The binder covers a patch on the POLO box domain of the probable serine/threonine-protein kinase PLK from Dictyostelium discoideum. The patch consists mostly of one helix, with a nearby strand and loops, and has aromatic and aliphatic side chains at its centre and lysines, histidines and amides around them. The binder is a helical minibinder of 68 residues. Nothing here has been tested in an assay: structures and effects on binding are all model predictions.

Target sequence: YISQYADFTNKYGLAYVLSNSYVGAYFNDSTKIVTLIESEIAYYMEHAKGTDGDGRRVLNVTQQHPHDTQKKVTLIKYFLNHFTN

Starting binder sequence: SRRRRNKRMLRRKQRMLRMKERYVREHGAAAAGSAAGRRVREDILYLRDEIEILGDFIALAEREARAQ

Structure prediction before any mutation:
Amino acid sequence: YISQYADFTNKYGLAYVLSNSYVGAYFNDSTKIVTLIESEIAYYMEHAKGTDGDGRRVLNVTQQHPHDTQKKVTLIKYFLNHFTN
Amino acid sequence: SRRRRNKRMLRRKQRMLRMKERYVREHGAAAAGSAAGRRVREDILYLRDEIEILGDFIALAEREARAQ
Repeated sequence: YISQYADFTNKYGLAYVLSNSYVGAYFNDSTKIVTLIESEIAYYMEHAKGTDGDGRRVLNVTQQHPHDTQKKVTLIKYFLNHFTN
Repeated sequence: SRRRRNKRMLRRKQRMLRMKERYVREHGAAAAGSAAGRRVREDILYLRDEIEILGDFIALAEREARAQ
């Protein structure tokens, strides 16, 4: 279940913490990032729900990414910071 | 605290942005065509995003504190 959430749907999307310690964000452009707290690995889903194509990518959040992807990585970092402090 | 840490980080990012914006202004067209200039312009884009995001999270934390 969702144990915490932050609603930034007016600008960014919805971020949430799951009871299994996963943190995710559902962004306004229908992409998602999910990561485990303290992990350097994140799962980025570009795929719109309902298509056969799979846009899932594994990201190393310590690396620099193209600007649009990097913005979402930065957002999940600050969501994590918000939830853990 | 979360708010104090975020404000320190915000001020640091703003200083970095001002330095990089100055670099671009002072070097003009030469910066546009060089690898160093391209990296600086990318850094500016990333810094602007971070500054906007940090500001939004500082405001969220303040709003949550007032709701207590």

In the starting model, the binder's second helix supplies most of the interface, from Tyr46 to Glu64, while its first helix adds Arg2 and Met9. Each mutant is made from, and compared with, the best design so far, called the reference.

The mutation p.Tyr46Asp, in the second helix, is predicted to be neutral. The tyrosine lies against target Gln64, His67 and Gln70, and hydrogen-bonds to Gln64 and the backbone of His65. Aspartate instead bonds to target His67, while binder Asp49 loses its contacts with His67 and Lys71. The ring's contacts thus seem replaceable, and the starting design remains the reference.

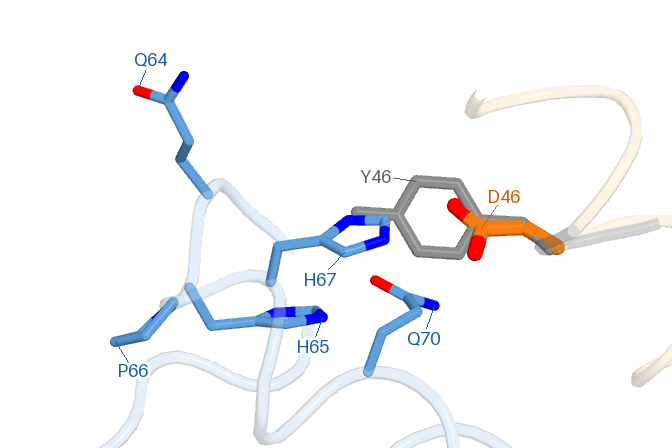
Close-up of p.Tyr46Asp, with the old side chain in gray, the new one in orange and target residues, including Gln64, His67 and Gln70, in blue. Only one of the repeated predictions is pictured each time, with dashes for its possible hydrogen bonds; only those that persist from model to model count as bonds in the text.

With p.Ile53Leu, predicted affinity is about the same. Binder Ile53 sits mid-interface among target Tyr12, Lys71, Thr74, Leu75 and Tyr78, and leucine reaches all of these except Lys71. A similarly sized hydrophobic side chain apparently serves as well despite different branching. Isoleucine stays.

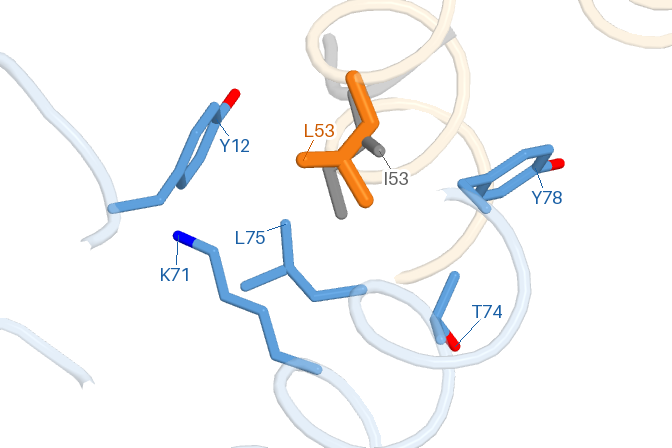
The p.Ile53Leu site among target Tyr12, Lys71, Thr74, Leu75 and Tyr78.

The p.Glu52Trp mutant ranks level with the reference and is not kept. Glutamate, on the second helix, forms a salt bridge with target Lys11, whereas tryptophan only grazes Lys11 and Tyr12. This suggests that the salt bridge is dispensable and that the large ring finds little surface to bury.

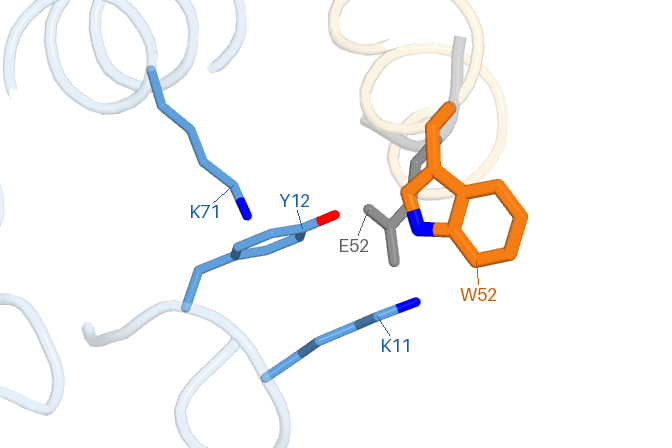
The p.Glu52Trp site beside target Lys11, Tyr12 and Lys71.

In the first helix, p.Lys7Leu leaves the ranking essentially unchanged. Neither side chain makes a lasting contact with the target, so exchanging charge for hydrophobicity here has no evident partner to act on. The reference keeps its lysine.

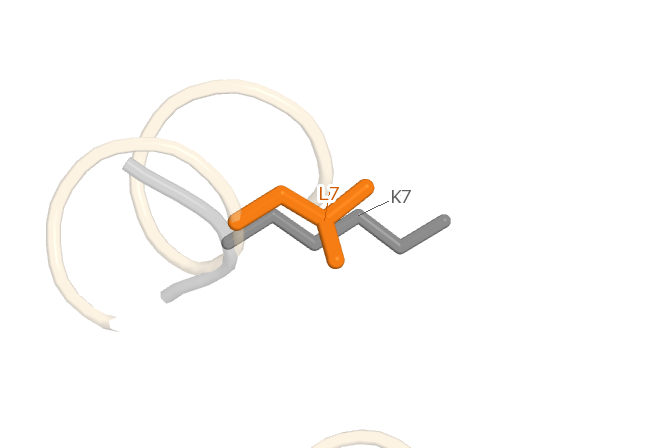
The p.Lys7Leu site, with no target residue near enough to draw.

The mutation p.Asp56Trp is predicted to be strongly deleterious and is discarded. From the second helix, aspartate forms a salt bridge with target Lys11, hydrogen-bonds to Tyr12 and rests against Phe8 and Tyr12. The mutant cannot be placed reliably on the target, so its contacts are unknown. A plausible reading is that this site needs a compact carboxylate, which a bulky, uncharged indole cannot imitate.

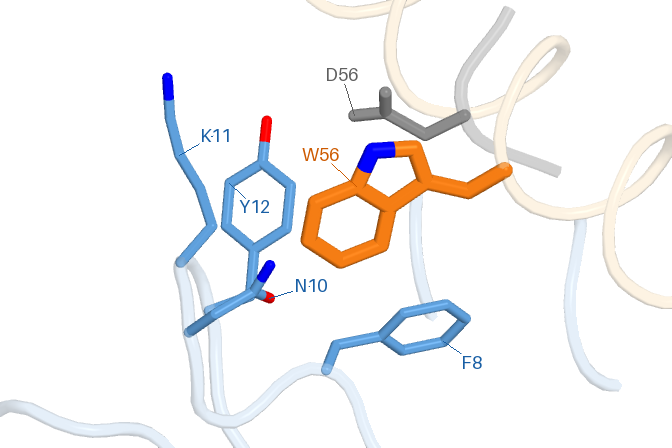
The p.Asp56Trp site with target Phe8, Asn10, Lys11 and Tyr12.

The charge reversal p.Glu42Arg scores slightly above the reference. Glutamate at this point on the second helix has no stable partner on the target, but arginine lies against target Gln64 and hydrogen-bonds to it. Its greater reach and its hydrogen-bond donors may explain the small gain. This mutant becomes the reference.

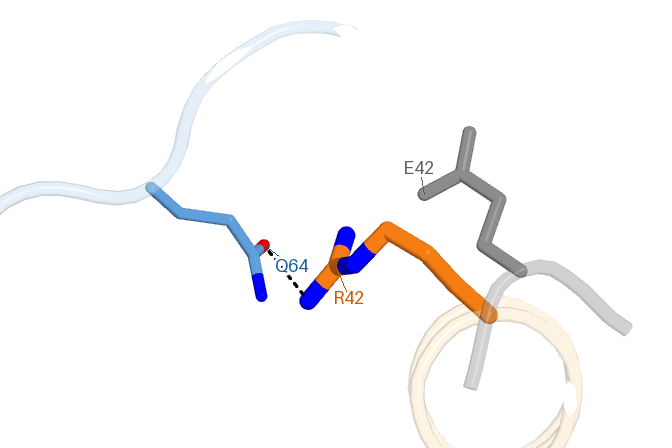
The p.Glu42Arg site with target Gln64.

For p.Glu52Met, the prediction is neutral. The salt bridge to target Lys11 disappears, and methionine only brushes Lys11, Tyr12 and Lys71. As with tryptophan, a hydrophobic replacement brings neither clear gain nor clear cost, so binder Glu52 is retained.

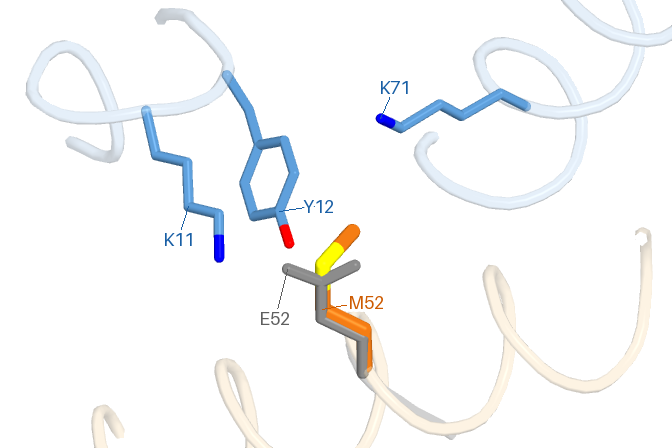
The p.Glu52Met site near target Lys11, Tyr12 and Lys71.

Predicted affinity is higher with p.Met9Phe, in the first helix. Both side chains press against target Tyr78, so no new partner accounts for the difference. A rigid aromatic ring may simply fit against the tyrosine better than a flexible methionine does. The new reference carries Phe9 along with Arg42.

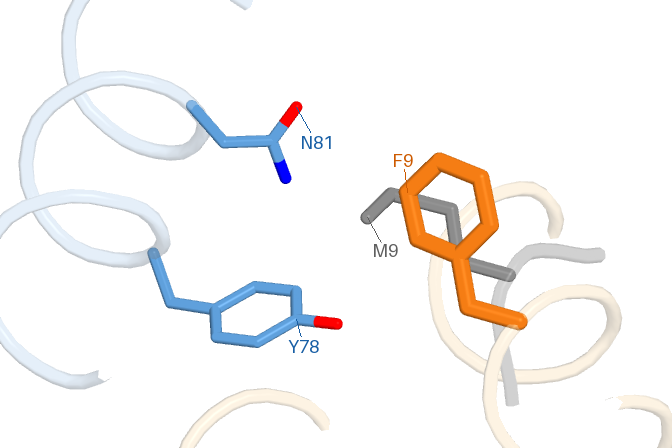
The p.Met9Phe site with target Tyr78 and Asn81.

The p.Tyr46Gln mutant ranks worse and is dropped. Glutamine exchanges the ring's contacts with target Gln64, His65, His67 and Gln70 for a hydrogen bond to Thr74. Although some contacts appear elsewhere, binder Phe9 leaves target Tyr78, and binder Arg5 and Asn6 lose hydrogen bonds to target Asn81. The cost may therefore come from a shift in how the first helix sits.

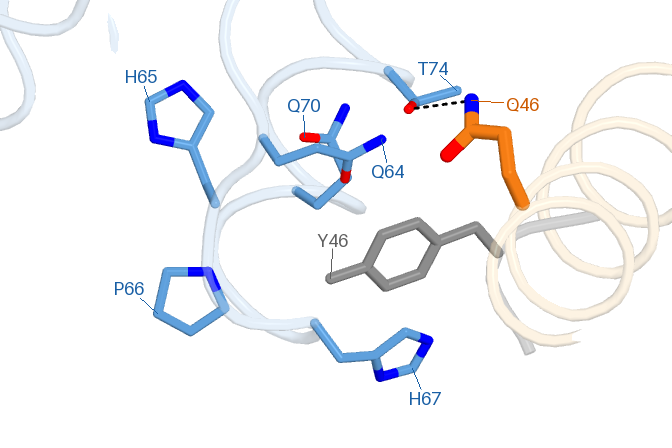
The p.Tyr46Gln site with target residues including Gln64, His67, Gln70 and Thr74.

At the same position, p.Tyr46Ala makes little difference to predicted affinity. Alanine holds no steady contact with the target. Binder Arg42 also lets go of target Gln64, and binder Glu50 loses its salt bridge to target Lys77, while binder Asp49 settles against target Lys71. The ring again appears to contribute little overall, though it stays in the reference.

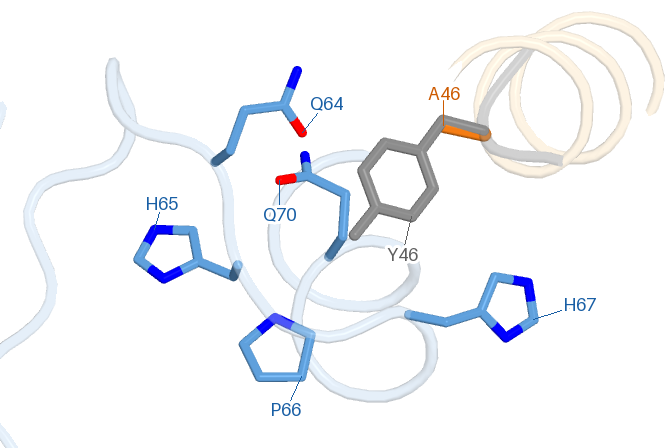
The p.Tyr46Ala site with target Gln64, His65, Pro66, His67 and Gln70.

The mutation p.Tyr46Asn is predicted to be slightly beneficial. Of the tyrosine's partners, asparagine touches only target Gln70. Binder Asp49 gains contact with target Lys71, and binder Arg42 loses its hydrogen bond to target Gln64. The Lys71 contact also appears with glutamine and alanine, so the contacts do not explain the advantage. Asn46 joins Phe9 and Arg42 in the reference.

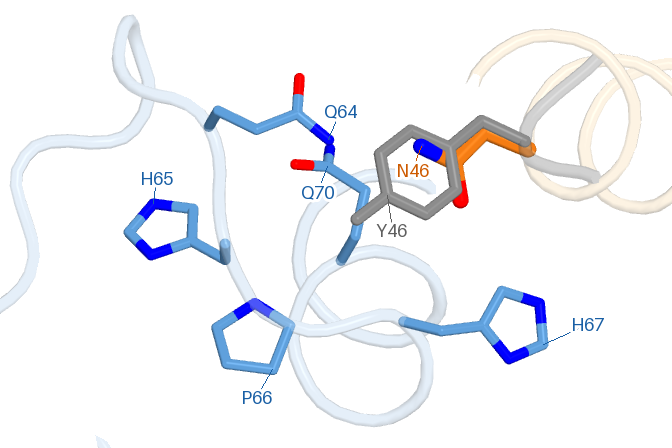
The p.Tyr46Asn site with target Gln64, His65, Pro66, His67 and Gln70.

With p.Phe57Met, the design scores below the reference. Phenylalanine projects from the second helix into a cluster of target rings: Phe8, Tyr78, Phe79 and His82. Methionine no longer reaches Phe79, and binder Arg5 and Asn6 lose hydrogen bonds to target Asn81. A broad, flat ring probably fills this aromatic hollow better than a thin chain, and Phe57 is kept.

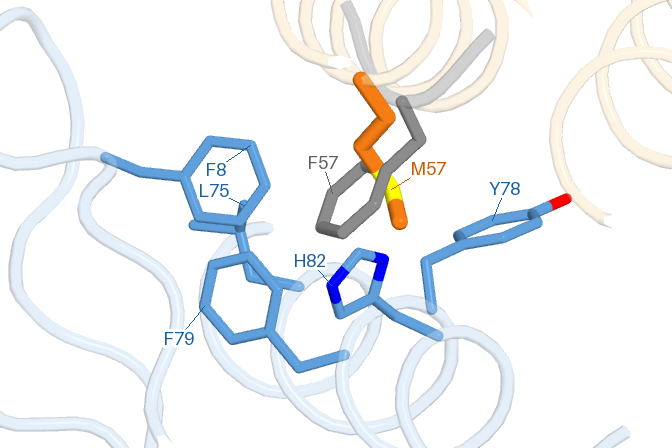
The p.Phe57Met site among target Phe8, Leu75, Tyr78, Phe79 and His82.

The reversion p.Arg42Glu ranks about the same as the reference. Arginine by now only leans on target Gln64, and glutamate makes glancing contact with Gln64 and His65. Arginine's earlier edge may have depended on the hydrogen bond lost when Asn46 arrived, a reminder that small gains can depend on the surrounding sequence. Arg42 remains.

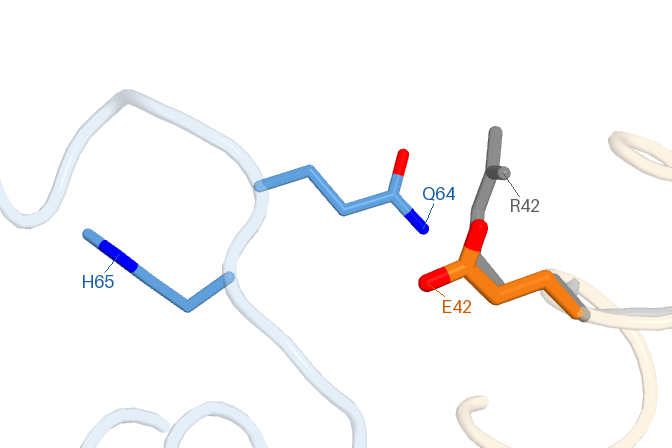
The p.Arg42Glu site beside target Gln64 and His65.

Near the end of the second helix, p.Glu64Met gives a much lower predicted affinity and is rejected. Binder Glu64 hydrogen-bonds to target His82, whereas methionine finds no lasting partner. Binder Arg2 also stops resting against His82, and binder Arg5 loses its bonds to target Asn81. The glutamate may secure this end of the interface for both helices, and contacts gained elsewhere do not appear to compensate.

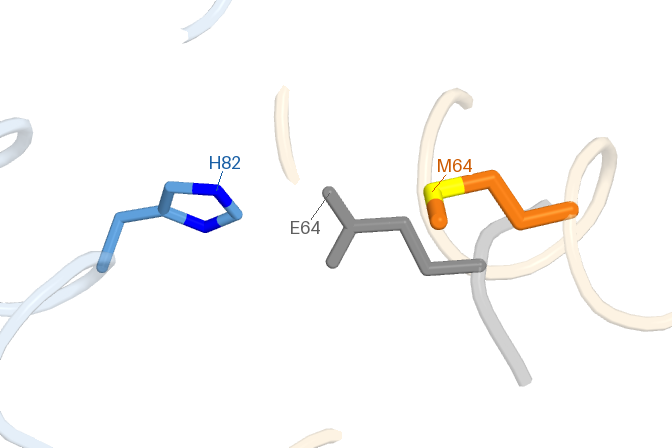
The p.Glu64Met site with target His82.

The p.Ile53Met mutant is predicted to be neutral and is not carried forward. Methionine preserves the contacts with target Tyr12, Thr74, Leu75 and Tyr78 and adds Lys71. Together with the leucine result, this suggests a site that accepts medium-sized hydrophobic side chains of various shapes.

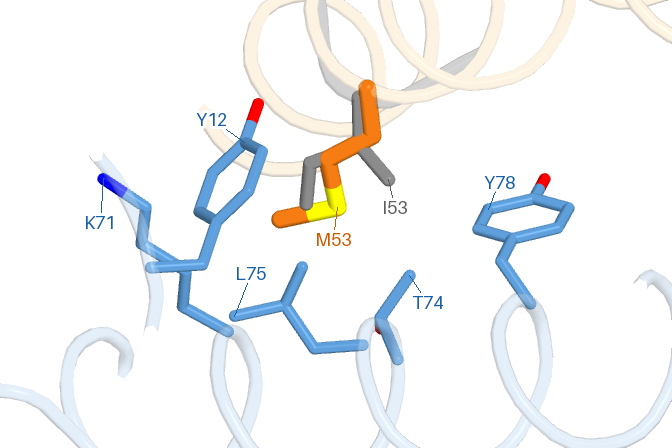
The p.Ile53Met site among target Tyr12, Lys71, Thr74, Leu75 and Tyr78.

The mutation p.Glu50Asp, in the second helix, ranks far worse, so glutamate stays. Glutamate lies against target Thr74 and Tyr78, hydrogen-bonds to Tyr78 and forms a salt bridge with Lys77. Aspartate, one methylene shorter, keeps only Tyr78, and binder Arg2 and Arg5 lose bonds to the backbone of target His82 and Asn81, respectively. Reach seems to matter even when charge is preserved. The salt bridge alone is unlikely to explain the drop, since p.Tyr46Ala loses it without a clear penalty.

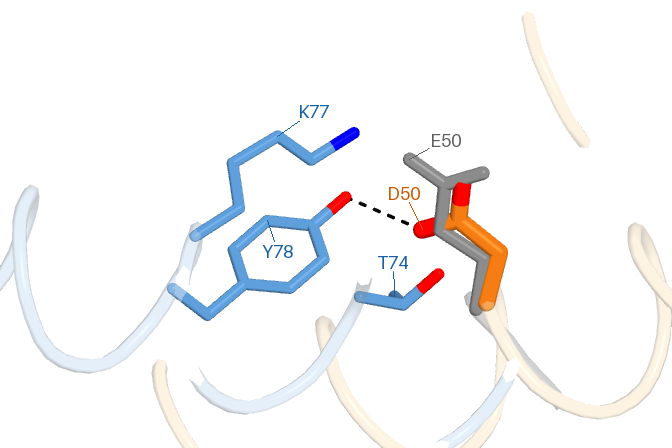
The p.Glu50Asp site with target Thr74, Lys77 and Tyr78.

The best design overall combines p.Met9Phe, p.Glu42Arg and p.Tyr46Asn. It ranks far better than the starting binder, and its interface is modelled with moderate confidence.

Final binder sequence: SRRRRNKRFLRRKQRMLRMKERYVREHGAAAAGSAAGRRVRRDILNLRDEIEILGDFIALAEREARAQ

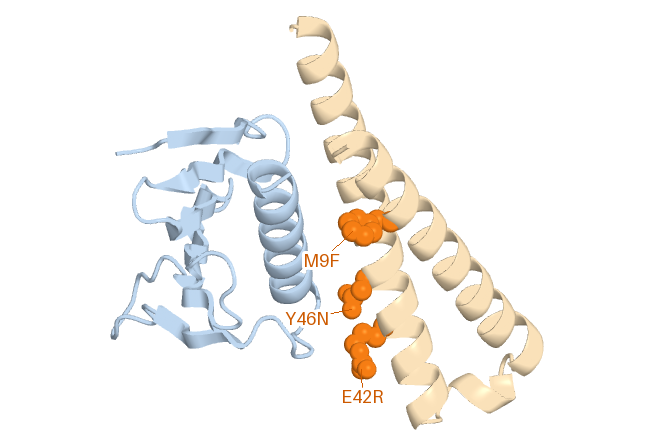
The whole final complex, with the target in pale blue, the binder in pale orange and side chains that differ from the start as orange spheres.

For this target, the predictions favor a hydrophobic centre built around target Tyr78 and its aromatic neighbours. Phenylalanine is preferred to methionine at binder positions 9 and 57, while position 53 accepts isoleucine, leucine or methionine. Binder Leu54 and Leu60 complete this surface, although neither is varied here.

Around that centre, the predictions favor well-placed acidic side chains on the binder: Glu50 toward target Lys77 and Tyr78, Asp56 toward target Lys11 and Tyr12, and Glu64 toward target His82. The changes most to avoid are shortening Glu50, putting a bulky ring at position 56 and replacing Glu64 with a hydrophobic chain. The hydrogen bonds from the binder's first helix to target Asn81 also look worth preserving, since several lower-ranking mutants lose some of them.

The remaining binder positions tried offer less. Position 46 needs no ring, slightly favors asparagine and disfavors glutamine, and arginine at position 42 gives at most a small predicted benefit. Added hydrophobicity at positions 7 and 52, where the new side chains meet little or none of the target, brings no predicted gain.